Student: The target is a fibronectin type-III domain of human receptor-type tyrosine-protein phosphatase S.

Target sequence: SPKNFKVKMIMKTSVLLSWEFPDNYNSPTPYKIQYNGLTLDVDGRTTKKLITHLKPHTFYNFVLTNRGSSLGGLQQTVTAWTAFN

Starting minibinder: PPPPALLNLPAEYHAIARILEANLRLLEEARREGLSPEQVRERMARRGFASPPDSDLSLAEQIRQARRDLRDMRRKLRRALRRAGLTEADLQ

Tutor: All structures and binding effects here are predicted from modelled interfaces, not measured.

Student: The first trial is I19→N/N23→H/Q65→V. Binder I19 rests on target M11 and L50, N23 touches target M9, and Q65 hydrogen-bonds to target K8. Is it a gain or a loss for binding?

Tutor: A predicted loss, so the start remains our baseline. No reliable pose emerges, but the swaps probably sacrifice both greasy contact and a hydrogen bond.

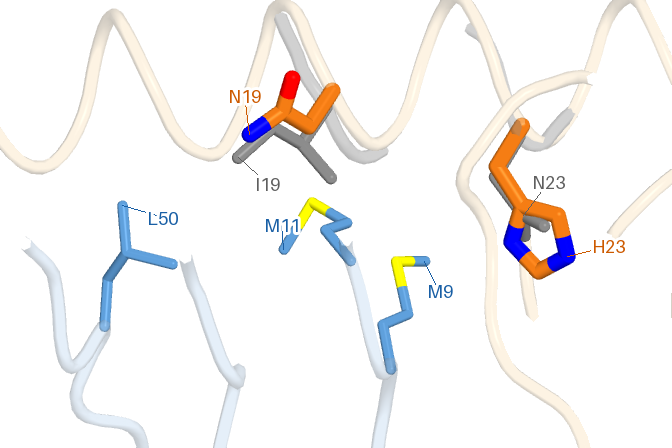
I19→N/N23→H overlaid on the baseline pose near target M9, M11 and L50, with old side chains gray, new ones orange and target residues blue. Throughout, dashed lines are the polar contacts of just the one model drawn; the description keeps to bonds found in a majority of the models.

Student: Binder loop residues G48 and P52 only graze the target, at I10 to K12 and at V7 and K8 respectively. Which way does affinity move with G48→K/P52→Q?

Tutor: Downward, by prediction, with the placement uncertain. Glycine and proline may matter for shaping the loop.

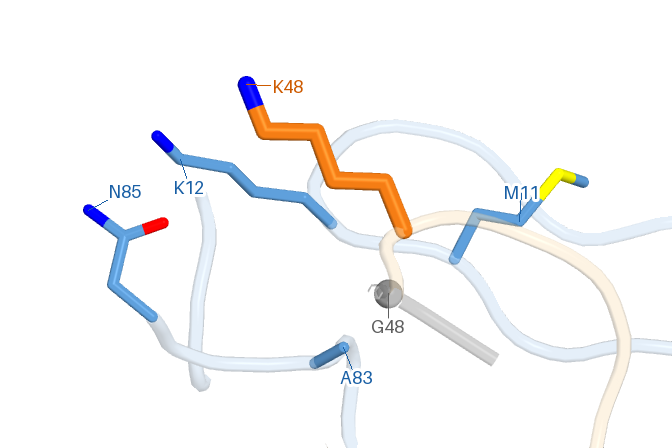
G48→K overlaid on the baseline pose near target M11, K12 and A83.

Student: Any benefit from Q65→E, where the binder's third helix hydrogen-bonds to target K8?

Tutor: Yes, a large predicted benefit, and this becomes the baseline. E65 forms salt bridges with target K6 and K8 and lies against K8. Glutamate is about glutamine's size, so the added negative charge likely explains it.

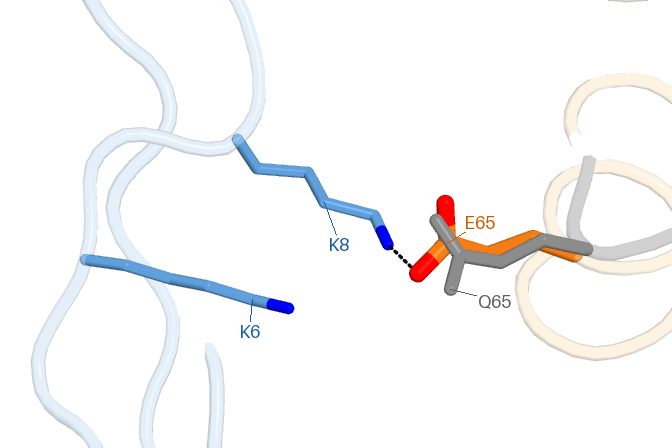
Q65→E beside target K6 and K8.

Student: In the binder's first helix, E12 salt-bridges target K49, and I16 nestles against target L16, K48 and L50. Gain, loss or no change from E12→Q/I16→L?

Tutor: A large predicted loss, without a dependable pose. Glutamine lacks the charge and leucine branches differently; either could be responsible.

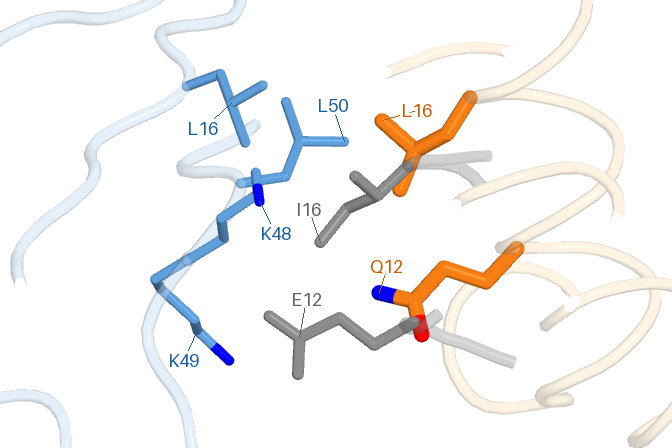
E12→Q/I16→L beside target L16, K48, K49 and L50.

Student: Would E12→D/Y13→H be worth keeping? Binder E12 pairs with target K49, and Y13 leans on target T46.

Tutor: Yes, predicted binding improves, and both swaps join the baseline. D12 keeps the salt bridge, while H13 only brushes T46. Binder L9 and I16 gain contacts with target D43 and K49 respectively, so the helix may settle better, though neither swap alone can be credited.

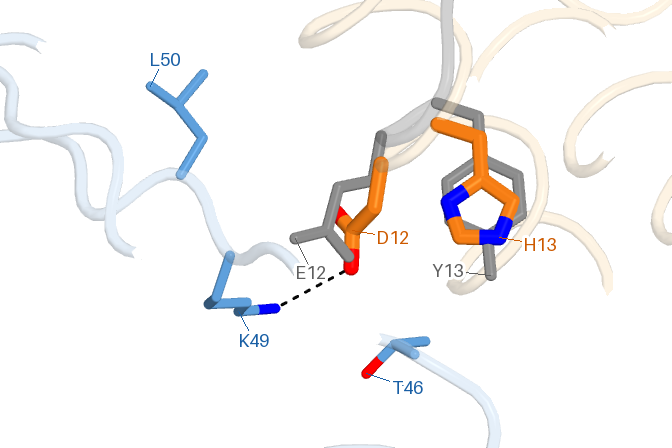
E12→D/Y13→H beside target T46, K49 and L50.

Student: Binder A50 touches target I10 and shares a backbone hydrogen bond with it; K76 hydrogen-bonds to target T47. Is A50→G/K76→R a gain or a loss?

Tutor: Seemingly neither; the prediction is a wash, and the baseline stays. G50 keeps the backbone bond, which needs no side chain. R76 bonds to the backbone of target R45 instead, perhaps an even trade.

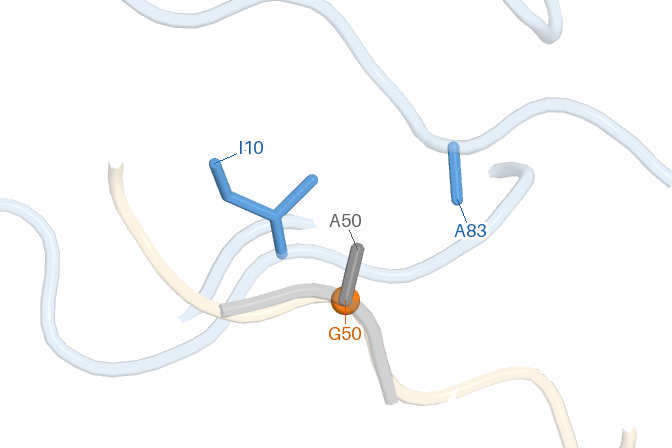
A50→G beside target I10 and A83.

Student: Where does affinity go with D12→Y/N23→Y/G48→W? Binder D12 pairs with target K49, N23 meets target M9, and G48 skims target I10 to K12.

Tutor: Sharply downward in the prediction, with no trustworthy pose. Tyrosine cannot keep the salt bridge, and the bulky rings may crowd the interface.

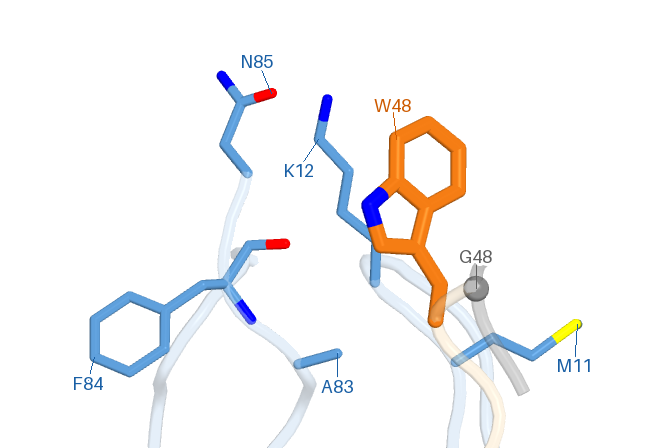
G48→W beside target M11, K12, A83 and F84.

Student: Any benefit from L20→Y/G48→I? Binder L20 sits against target M9, and G48 has only those glancing contacts.

Tutor: None; it is a large predicted liability. Y20 reaches target K8, M9, L16 and K48, while I48 grazes target M11. But binder L9 loses target D43, I16 loses target K48 and K49, and K76 nears the like-charged target K48. The added bulk may displace useful contacts.

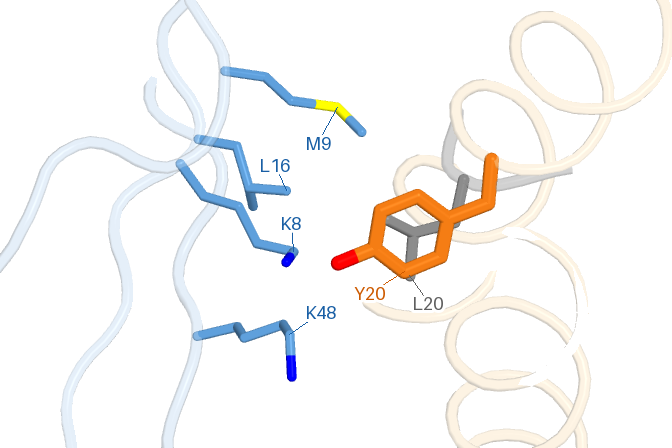
L20→Y beside target K8, M9, L16 and K48.

Student: Binder I16 contacts target L16, K48, K49 and L50, and M73 lies along target K48. Gain, loss or no change from I16→L/M73→V?

Tutor: A large computed loss. The new leucine retains only target L16 and K48, and V73 makes no lasting contact. Binder K76 loses its bond to target T47, although P52 gains target K8. Isoleucine's shape, methionine's reach or both probably matter.

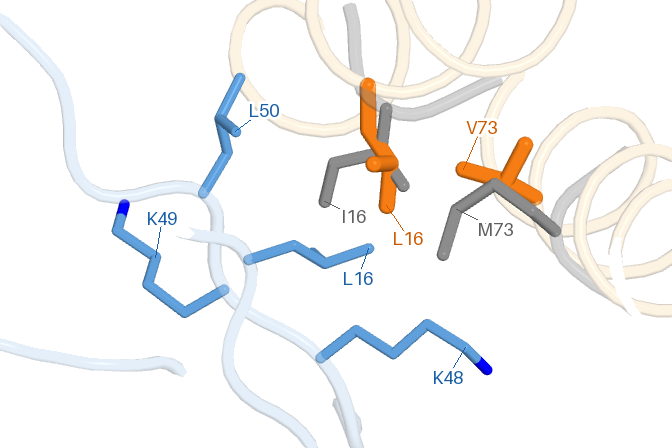
I16→L/M73→V beside target L16, K48, K49 and L50.

Student: Binder I19 rests on target M11 and L50. Would I19→F be worth adopting?

Tutor: No, predicted binding declines steeply. The ring adds target M9 and L16, and binder P52 gains target K8, but binder F49 loses M9. The phenylalanines may compete for space, though the contacts hardly explain so large a drop.

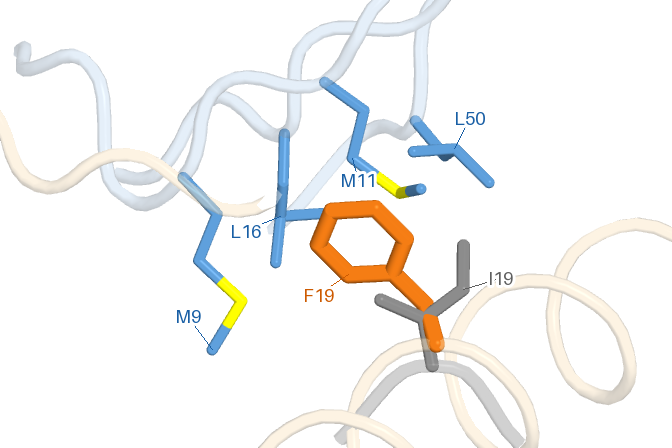
I19→F beside target M9, M11, L16 and L50.

Student: Binder I16 fits against target L16 and K48 to L50, while P52 brushes target K8. Do you see I16→F/P52→Q as a gain or a loss?

Tutor: A large predicted loss, with no settled pose. The ring may be too big for that spot, or the loop may need proline's stiffness.

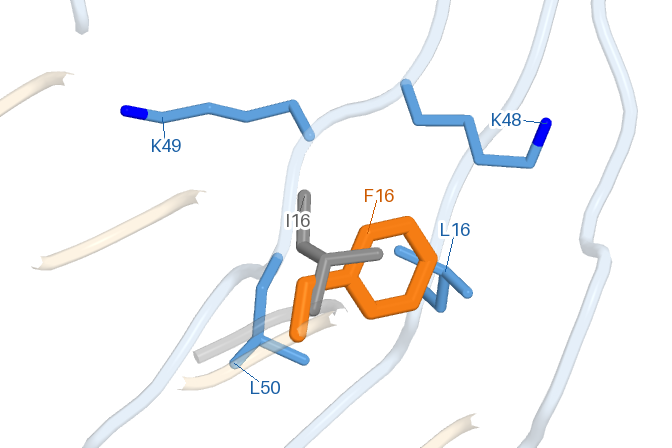
I16→F overlaid on the baseline pose near target L16, K48, K49 and L50.

Student: Any benefit from D12→E/A50→Y/K76→E? These binder residues currently bond to target K49, I10 and T47 respectively.

Tutor: Yes, a predicted benefit, making this the baseline. E12 keeps its salt bridge and now also presses against K49. Y50 keeps the backbone bond and reaches target A83. E76 lies against target T46 and T47, bonding to T47's side chain and backbone. Elsewhere, binder H13 gains target T46, L20 gains target K48, and I19 shifts from target M11 to M9. An acid plausibly suits this lysine-rich face, but the swaps' contributions cannot be separated.

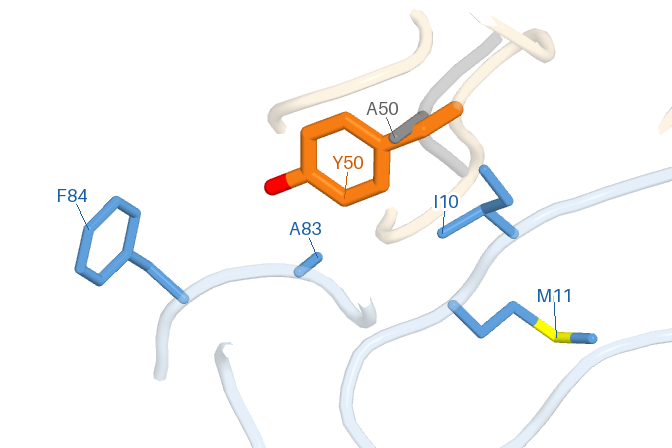
A50→Y beside target I10, M11, A83 and F84.

Student: Binder L20 now touches target K48, and P52 touches target V7 and K8. Which way does affinity move with L20→Y/P52→L?

Tutor: Downward, as modelled. Y20 meets target K8, L16 and K48, while L52 touches target V7 and I10 and forms a backbone bond with K8. Despite these and other gains, binder L9, H13 and I16 lose target D43, T46 and K49 respectively. Both Y20 variants shed first-helix contacts, hinting that the ring unseats that helix.

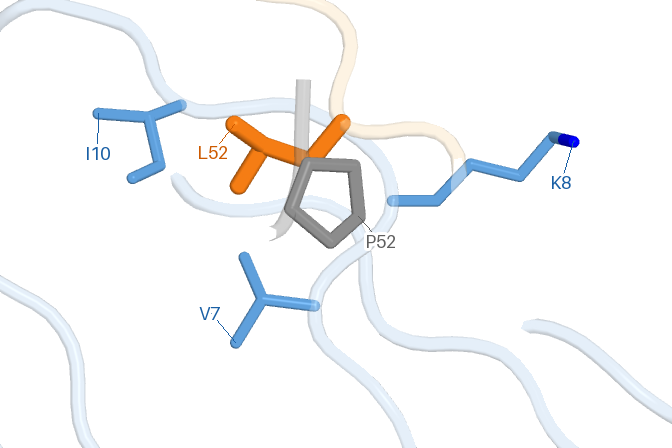
P52→L near target V7, K8 and I10, with the old binder overlaid on the new pose.

Student: Gain, loss or no change from L20→K/Y50→A? Binder L20 contacts target K48, and Y50 contacts target I10 and A83.

Tutor: A large predicted loss, and the pose is unresolved. Earlier baselines tolerate A50, so I suspect repulsion between the new lysine and target K48, though losing the ring may contribute.

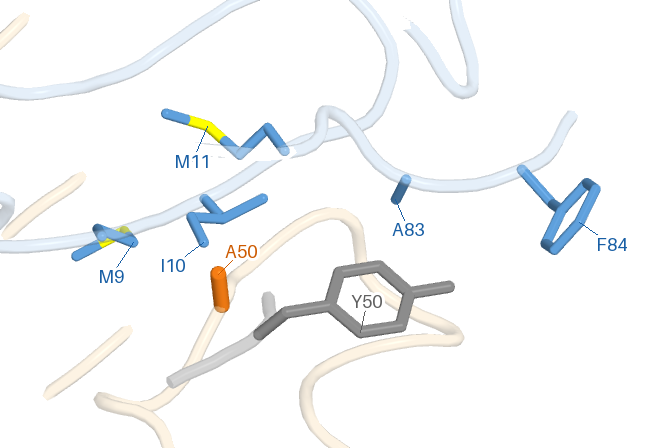
Y50→A overlaid on the baseline pose near target I10, M11 and A83.

Student: Binder Y50 spans target I10 and A83, and binder R83 lies against target R45 despite their like charges. Would Y50→V/R83→W be worth keeping?

Tutor: No, expected binding falls sharply. V50 holds I10 but misses A83, and W83 scarcely reaches R45. Binder I16 also loses target K48, and I19 loses target M9. Lost packing may outweigh any relief from repulsion.

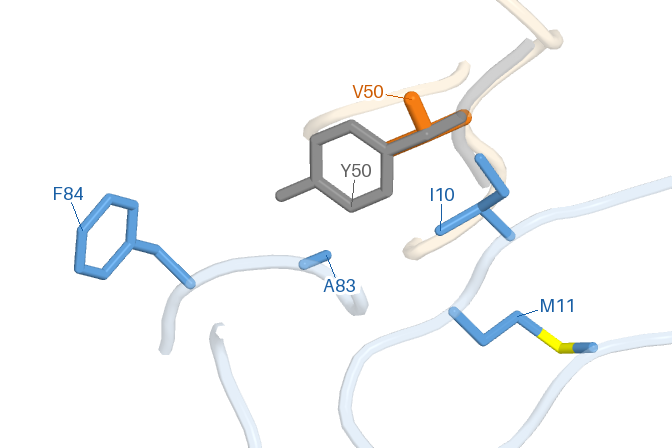
Y50→V beside target I10, M11, A83 and F84.

Student: Binder H13 touches target T46, D69 salt-bridges target K8 and K48, and E76 bonds to target T47. Is H13→N/D69→F/E76→K a gain or a loss?

Tutor: A large predicted loss, with no reliable placement. Earlier baselines carry K76, so removing D69's salt bridges is a plausible cause, though not an isolated one.

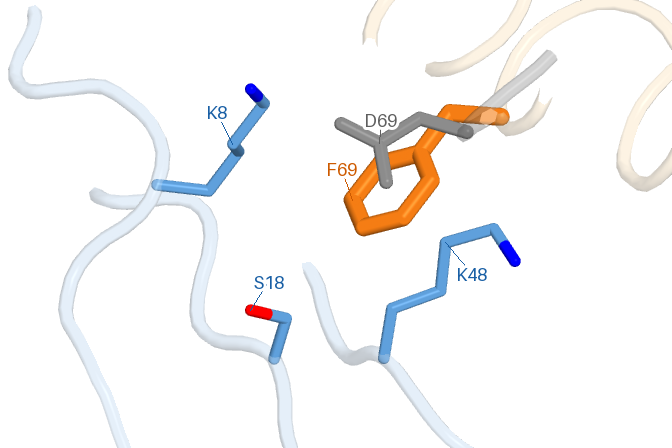
D69→F beside target K8, S18 and K48.

Student: Which design is best overall?

Tutor: The baseline carrying Y13→H/A50→Y/Q65→E/K76→E, with position 12 back at glutamate. Its modelled interface is confident, and it is predicted to bind far better than the start.

Its sequence: PPPPALLNLPAEHHAIARILEANLRLLEEARREGLSPEQVRERMARRGFYSPPDSDLSLAEQIREARRDLRDMRRELRRALRRAGLTEADLQ

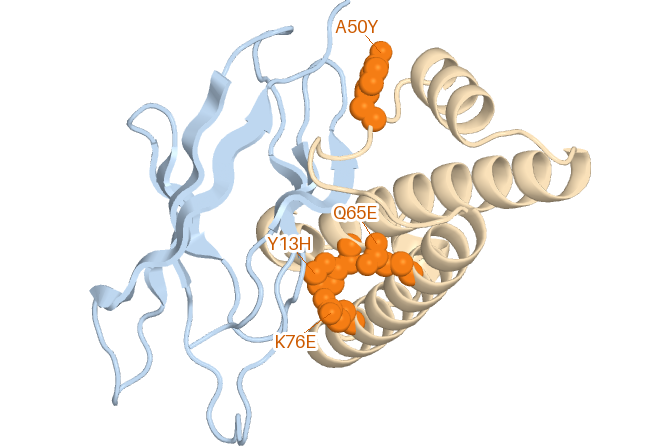
The final complex, with the target pale blue, the binder pale orange and side chains that differ from the start as orange spheres.

Student: So what does this target want from a binder?

Tutor: The predictions favor acids facing its lysines: binder E65 for target K6 and K8, the clearest single gain; D69 for target K8 and K48; and either acid at 12 for target K49. They also favor snug aliphatic side chains, with binder I16 and I19 over the strand surface around target M9, L16 and L50, and binder L20 and M73 along target K48.

Binder position 50 supplies a backbone bond to target I10. The best combination puts tyrosine there, reaching target A83, and glutamate at 76, bonding to target T47.

Avoid phenylalanine at binder position 19. With less certainty, since the swaps come in groups, avoid rings at 16 or 20, lysine at 20, removing the interface acids, and replacing G48 or P52. Extra contacts from a larger side chain often fail to improve predicted binding when its neighbors lose theirs.